Designing a minibinder against phosphoribosylglycinamide formyltransferase

The binder covers a patch of strands, loops and short helical stretches on phosphoribosylglycinamide formyltransferase from Actinomycetes, where aromatic and aliphatic side chains lie among histidines and lysines. All structures and outcomes here come from a computational model and, however plausible, have not been checked by experiment.

Target sequence: MTGTPPRDRVVKIVGDLPEATASGDQHLTLAVRKKTFGYFLDDHHGDGIVGVALKAAAGEQDALVRSDPSRYYVPSYLGSKGWVGVRLDVDGVDWGEVRELITEAYRLQAPRTLLRQLSEHS

Starting binder, 67 residues: SGESELMDIPLQLEALGHDDSEMYNKVYDELEAFNKEVKKVKDPAERMRLTLAVYRKVLEEVKKIYQ

Computed backbone of the complex, before any changes:
């Protein structure tokens, strides 16, 4: 079960997104052209959670948290704005799903020119 | 820890300024410029203290706009 640390997996996913950055040390800010779409948080204030808080479409936070509250959560500060937390410290993390969620958060922030580049990489 | 306290400030700024792109860009530019200067400070403890002080000042300025 030793594998790539969740932080390194998040950095790699963000690195595949046009002009996206992951900045920080213990915690990371995920941004594109000065617009934040996510935060990687590692034991923030000792809360025991390693996860990523992601910008989400209307209603998506509720849908995900209701579907599996052991994997999805309402993040601090940004929960009232509909952002969703995804636990990366549980067994059986589906990294394909995590990549899709990070990519969707990016799409909510990125300008249209970058979204065209993203679709051309398929 | 200091890293968690530091992260609270951008989280609060995002929560307050999410819908105002002009203010968001101004805050981002101010913090980016400060980060370039603070990297010149060699003492990590002093760097953390300076960074927290600037981020807290920016947060209070933003809060006055949205009070």
């Amino acid at each position: 079960m030793t594998g790539t640390p969740p932080r390194d997996r998040v950095v790699k996913i963000v690195g595949d997104l046009p002009e996206a950055t992951a900045s920080g040390d213990q915690h990371l800010t995920l941004a594109v052209r000065k617009k934040t779409f996510g935060y990687f948080l590692d034991d923030h204030h000792g809360d025991g959670i390693v996860g990523v808080a992601l910008k989400a479409a209307a209603g998506e936070q509720d849908a995900l948290v209701r579907s599996d509250p052991s994997r999805y959560y309402v993040p601090s500060y940004l929960g009232s704005k509909g952002w969703v937390g995804v636990r990366l410290d549980v067994d059986g993390v589906d990294w394909g799903e995590v990549r899709e969620l990070i990519t969707e958060a990016y799409r909510l922030q990125a300008p249209r020119t970058l979204l065209r580049q993203l679709s051309e990489h398929s | 820890s200091g890293e968690s306290e530091l992260m609270d400030i951008p989280l609060q700024l995002e929560a307050l300024g999410h819908d105002d792109s002009e203010m968001y860009n101004k805050v981002y530019d101010e913090l980016e410029a400060f980060n370039k200067e603070v990297k010149k400070v060699k003492d990590p403890a002093e760097r953390m203290r300076l960074t927290l002080a600037v981020y807290r000042k920016v947060l209070e300025e933003v809060k006055k706009i949205y009070q």

Initially, the binder's first helix lies across the target's His27, Tyr39, Leu41, His44, His45, Tyr77, Leu78 and Trp83, while its second meets Lys34, Lys35 and Thr36. Each mutant changes the binder and is compared with the reference, the best design so far.

1. What does S4N/M7I/E14R/H18E do to the starting design? Predicted binding is improved, and this mutant becomes the reference. In the loop between the helices, Glu18 forms a salt bridge with the target's Lys55, which histidine only grazed. Arg14 keeps glutamate's packing against the target's Leu78 and Trp83 and adds Tyr39 and the Thr36 backbone. Asn4 and Ile7 touch less than their predecessors. Better charge pairing may explain the gain, though no change is isolated.

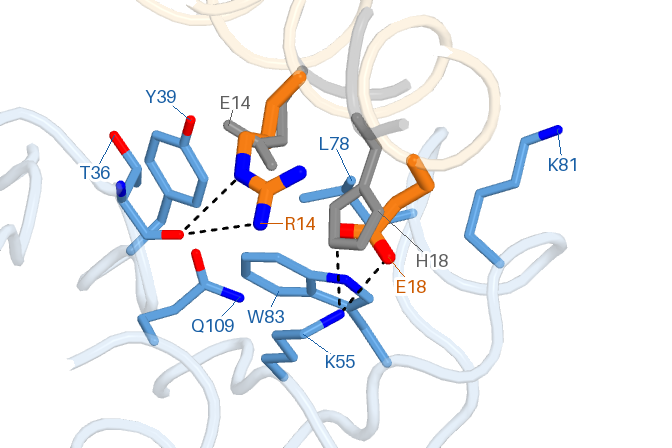
E14R and H18E near the target's Tyr39, Lys55 and Trp83, with old side chains gray, new ones orange and target residues blue. These views use one predicted model apiece and draw its polar contacts as dashes; the text counts only contacts that most of the models share.

2. How does D8T/E18V/D19E/E32I fare? It is predicted to be severely damaging, and the model finds no reliable placement for the binder. Asp8 had hydrogen-bonded to the target's His44 and His45, which threonine may be unable to match. Valine also cannot replace the salt bridge from Glu18 to the target's Lys55.

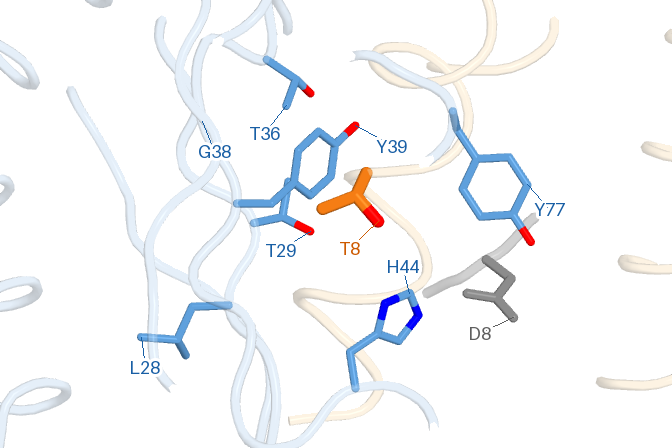
D8T overlaid on the earlier pose, near the target's His44 and Tyr77.

3. What about G2S/N25D? The pair is predicted to be tolerated, with essentially no difference, so the reference stays. Position 2 makes no lasting contact either way. On the second helix, Asp25 turns asparagine's hydrogen bond with the target's Lys35 into a salt bridge, perhaps worth little more where water competes for the charges.

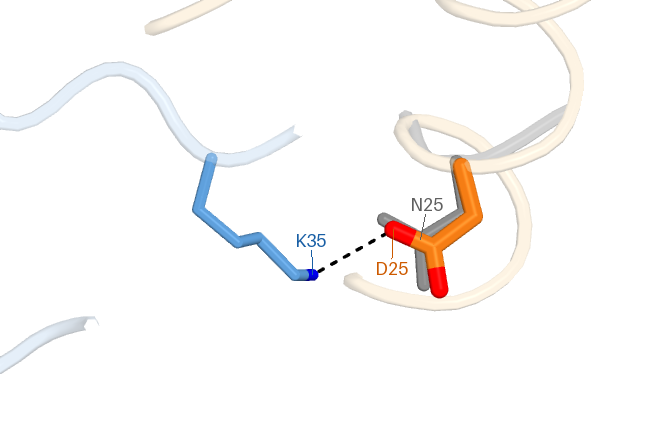
N25D beside the target's Lys35.

4. Where does E3W/P10V/Q12W/E32D lead? It is computed to be highly unfavorable, with no dependable binding arrangement. Glu3 sat near the like charge of the target's Asp25, and Gln12 rested on the target's Tyr77. Tryptophan might be too bulky at either site, but the old contacts identify no culprit.

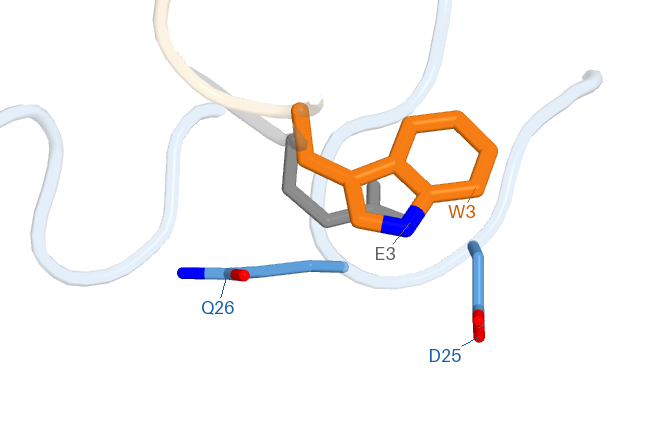
E3W laid onto the earlier pose, near the target's Asp25 and Gln26.

5. What follows from I7A/R14K/Y24P/Y28H? Predicted binding is sharply reduced, and the binder's position becomes uncertain. Alanine offers less than Ile7 to the target's His27 and Tyr39, and lysine lacks arginine's broad, flat tip. Proline removes the hydrogen bond from Tyr24 to the target's Thr36 and could distort the second helix.

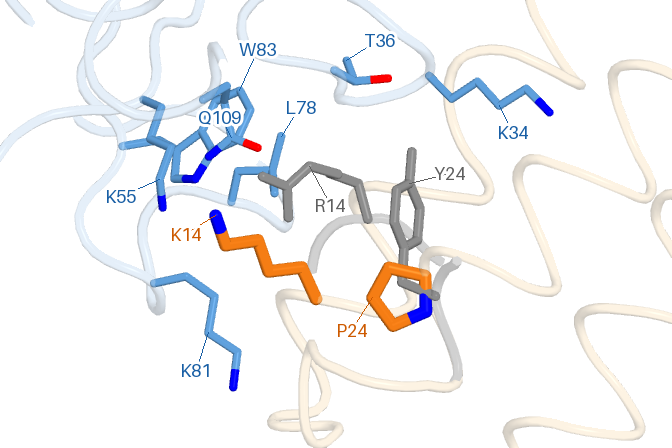
R14K and Y24P superimposed on the earlier pose, with the target's Lys34, Thr36 and Trp83.

6. How does the model judge E3Y/L11R/R14M/E18Y? As strongly unfavorable, with no convincing complex. Leu11 lay against the target's Tyr39 and Tyr77, where arginine would probably pay to bury its charge. The mutant also gives up Arg14's hydrogen-bonding side chain and Glu18's negative charge.

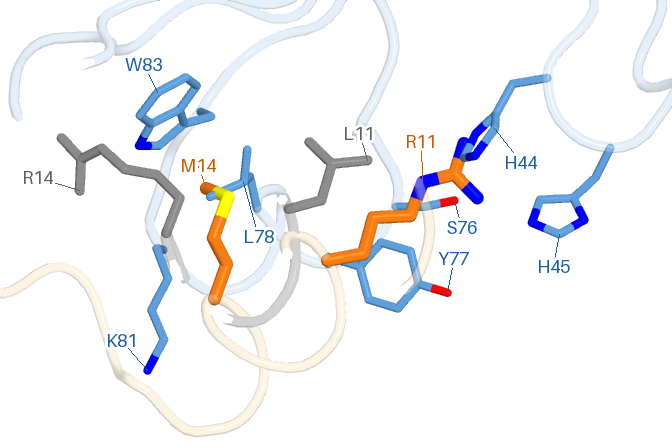
R14M and L11R placed on the earlier pose, near the target's Tyr77, Leu78 and Trp83.

7. And I7Q/D8I/A15Y/E18W? This set is predicted to be very damaging and yields no trustworthy pose. It puts a polar group where Ile7 packed and a nonpolar one where Asp8 made hydrogen bonds. Large rings replace Ala15 and Glu18, both of which touched the target's Lys81, so crowding is also possible.

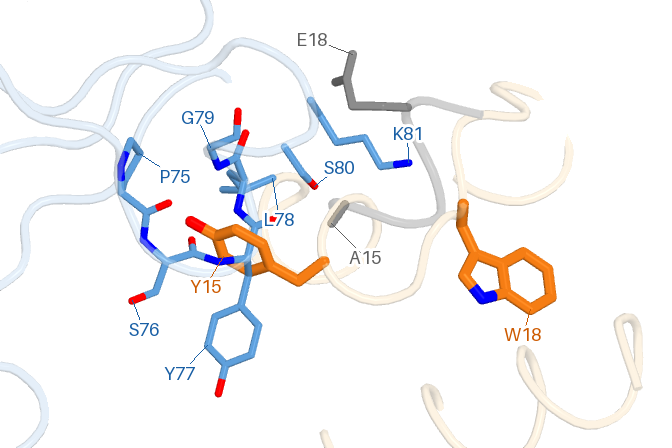
A15Y and E18W overlaid on the earlier pose, beside the target's Tyr77, Leu78 and Lys81.

8. What comes of P10K/S21D? Predicted binding is greatly improved, making this the new reference. Asp21, on the second helix, forms a salt bridge with the target's Lys35, where serine had no steady partner. Lys10 only brushes the target, but replacing proline may regularize the first helix. That helix loses contacts with the target's His45, while Asn4 gains Gln26 and His44, and Ile7 gains Leu41. Either change, or both, could be responsible.

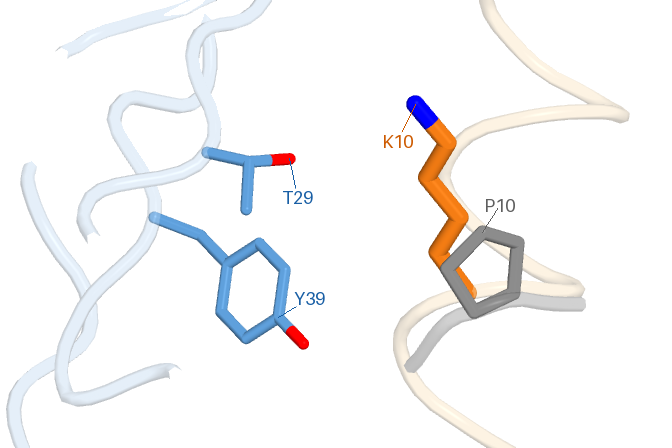
P10K near the target's Thr29 and Tyr39.

9. What is the effect of E18M/Y24F? It is computed to be very unfavorable. Neither new side chain holds a steady contact: methionine loses the salt bridge to the target's Lys55, and phenylalanine lacks the hydroxyl for bonding to Thr36. Arg14 also lets go of the target's Thr36 and Trp83. These polar links may help hold the binder in place.

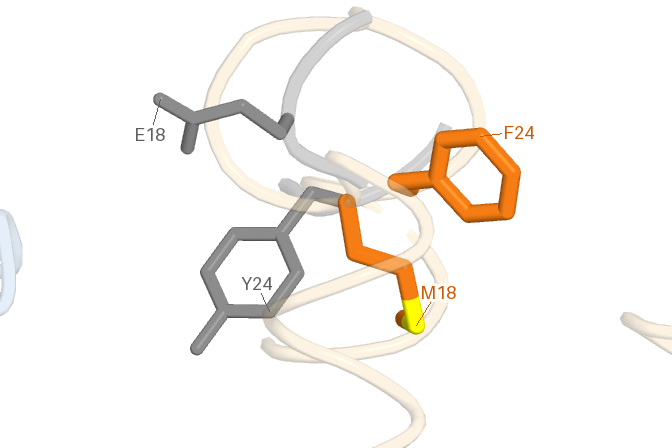
E18M and Y24F, with the old binder laid onto the new pose and no target residue near enough to draw.

10. How does S1D/Q12M/D19P/Y28K compare? Predicted binding is much reduced, and no pose is reliable. Proline removes the salt bridge from Asp19 to the target's Lys81 and constrains the loop. Tyr28 had packed against the target's Lys34, which a lysine might repel.

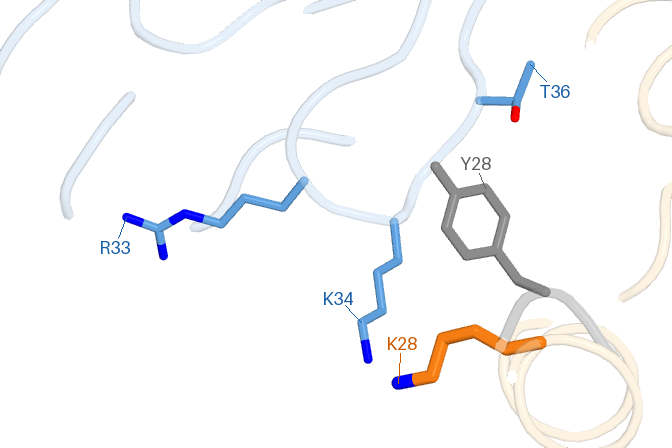
Y28K set onto the earlier pose, near the target's Arg33, Lys34 and Thr36.

11. What happens with G17L/Y24W/N25D/L31F? The combination is predicted to be advantageous and is carried forward as the reference. Trp24 trades tyrosine's hydrogen bond to the target's Thr36 for packing there and a bond to the Lys34 backbone. Asp25 pairs with the target's Lys35, and Tyr28 gains a bond to the Arg33 backbone, although Asp19 loses its salt bridge. Leu17 and Phe31 have no steady target contact, so any contribution is probably indirect. N25D made no difference in mutant 3, which suggests that the other changes matter.

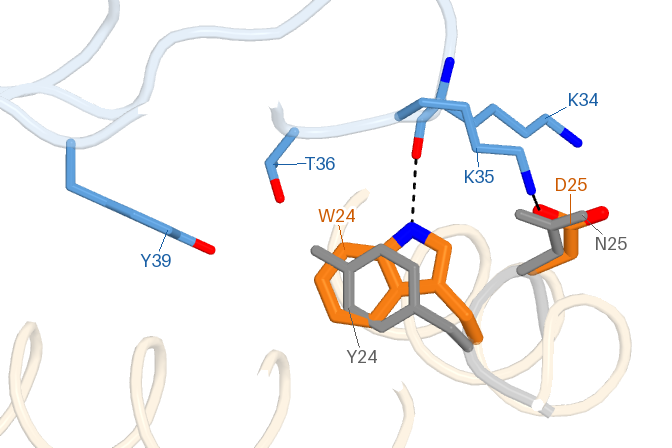
Y24W and N25D with the target's Lys34, Lys35 and Thr36.

12. What does N4Q/K10E/Q12M/R14D bring? It is predicted to be heavily damaging. Yet Glu10 hydrogen-bonds to the target's Thr29, and Asp14 to Thr36 and Tyr39. Meanwhile, position 14 no longer reaches the target's Trp83, and both Ile7 and Leu11 leave Leu41. The new hydrogen bonds may be poor compensation for lost packing.

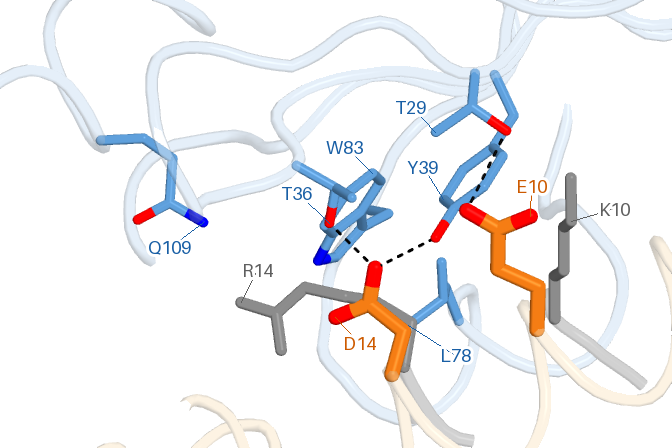
R14D and K10E near the target's Thr29, Thr36, Tyr39 and Trp83.

13. Where does D8R/Q12L/W24F/Y28I stand? Predicted binding is reduced. Arg8 still engages the target's His44, now at its backbone, and Leu12 keeps glutamine's contact with Tyr77. On the second helix, Phe24 and Ile28 cannot donate side-chain hydrogen bonds, and the links to the target's Lys34 and Arg33 backbone disappear, a plausible source of the decline.

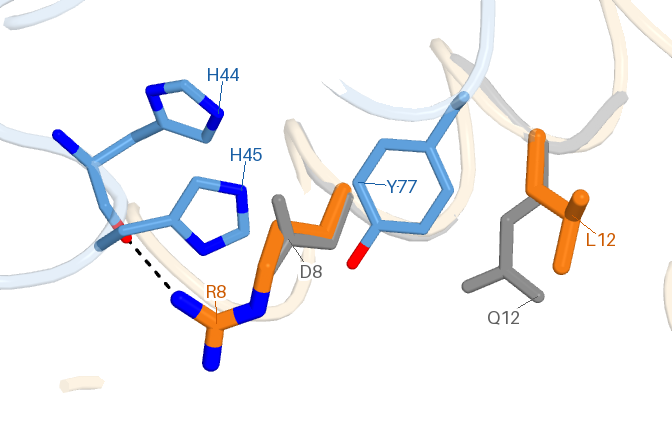
D8R and Q12L beside the target's His44, His45 and Tyr77.

14. What of I7L/D25S? This mutant is computed to be unfavorable. Leu7 keeps the target's His27 and Leu41 but loses Tyr39 and His44, while Leu11 and Ala15 also shed packing. Ser25 exchanges the salt bridge to the target's Lys35 for a hydrogen bond to Lys34. Since position 25 seemed indifferent to charge in mutant 3, side-chain shape at position 7 is the likelier cause.

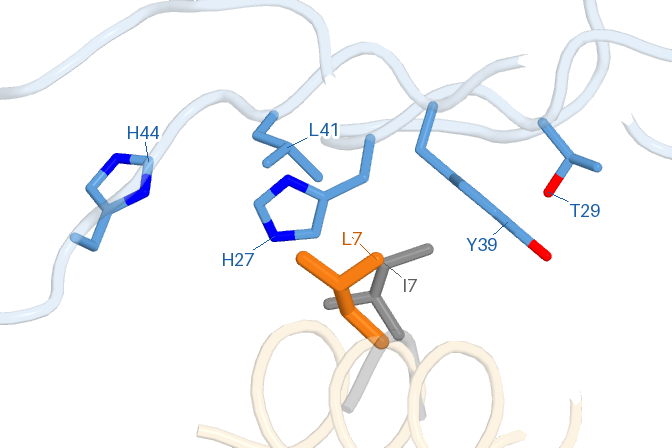
I7L among the target's His27, Tyr39, Leu41 and His44.

15. How does L11Y/R14F/E18D/D21R turn out? Predicted binding is steeply reduced. Tyr11 and Phe14 touch more of the target than before, but the shorter Asp18 loses the salt bridge to the target's Lys55. Arg21 brings a positive charge up to the target's Lys35, and Asp25 loses its bridge there too. Extra aromatic contact apparently cannot offset the disrupted charge pairs.

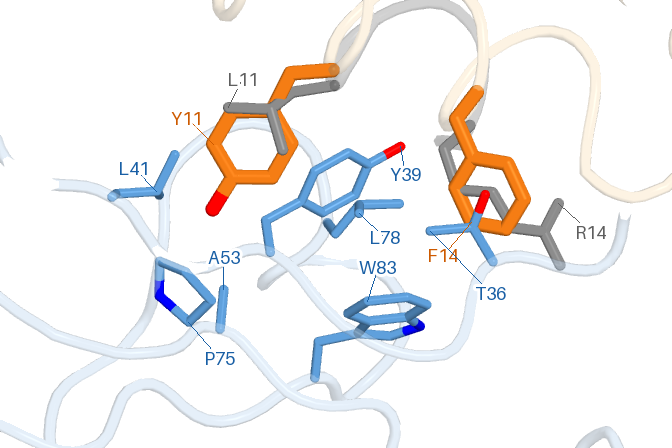
L11Y and R14F against the target's Tyr39, Leu41, Leu78 and Trp83.

16. What does E3W/D8Q do? It is predicted to be seriously damaging, leaving the binder without a credible placement. Tryptophan removes the like charge near the target's Asp25 but adds bulk, and glutamine may not reproduce Asp8's hydrogen bond to the target's His44. Every mutant with Trp3 or without Asp8 does worse, so both changes are suspect.

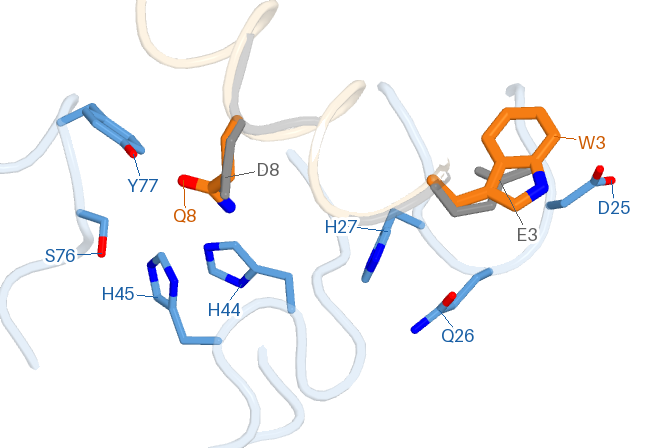
E3W and D8Q overlaid on the earlier pose, near the target's Asp25, Gln26, His44 and Tyr77.

The best design is mutant 11, which carries S4N/M7I/P10K/E14R/G17L/H18E/S21D/Y24W/N25D/L31F. Its predicted binding is greatly improved over the start, and its interface is modelled with confidence.

Final binder: SGENELIDIKLQLRALLEDDDEMWDKVYDEFEAFNKEVKKVKDPAERMRLTLAVYRKVLEEVKKIYQ

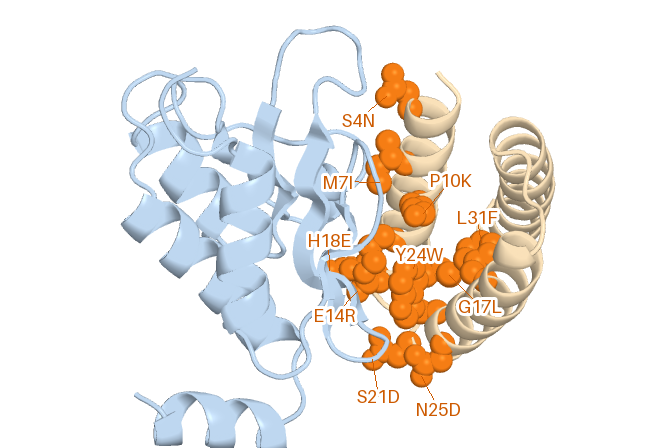
The final complex, with the target pale blue, the binder pale orange and side chains that differ from the start as orange spheres.

What, then, does this target want? Because changes came in groups, preferences at single positions remain inferences. On the first helix, the predictions favor aliphatic Ile7 and Leu11 against the target's Tyr39 and Leu41, and a long Arg14 lying over Leu78 and Trp83. Short, polar Asn4 and Asp8 supply hydrogen bonds to the target's Gln26, His27 and His44.

From the loop onward, the predictions favor acids facing the target's lysines: Glu18, long enough to reach Lys55, Asp21 at Lys35 and the untested Asp29 at Lys34, with charge at position 25 seemingly less important. Positions 24 and 28 suit aromatic side chains that can also donate hydrogen bonds, as Trp24 and Tyr28 do to the target's backbone.

The predictions argue against proline within the binding helices, bulky rings at position 3, a charge at position 11, positive residues facing the target's Lys34 and Lys35, and new contacts bought at the cost of the central packing or the salt bridge to Lys55.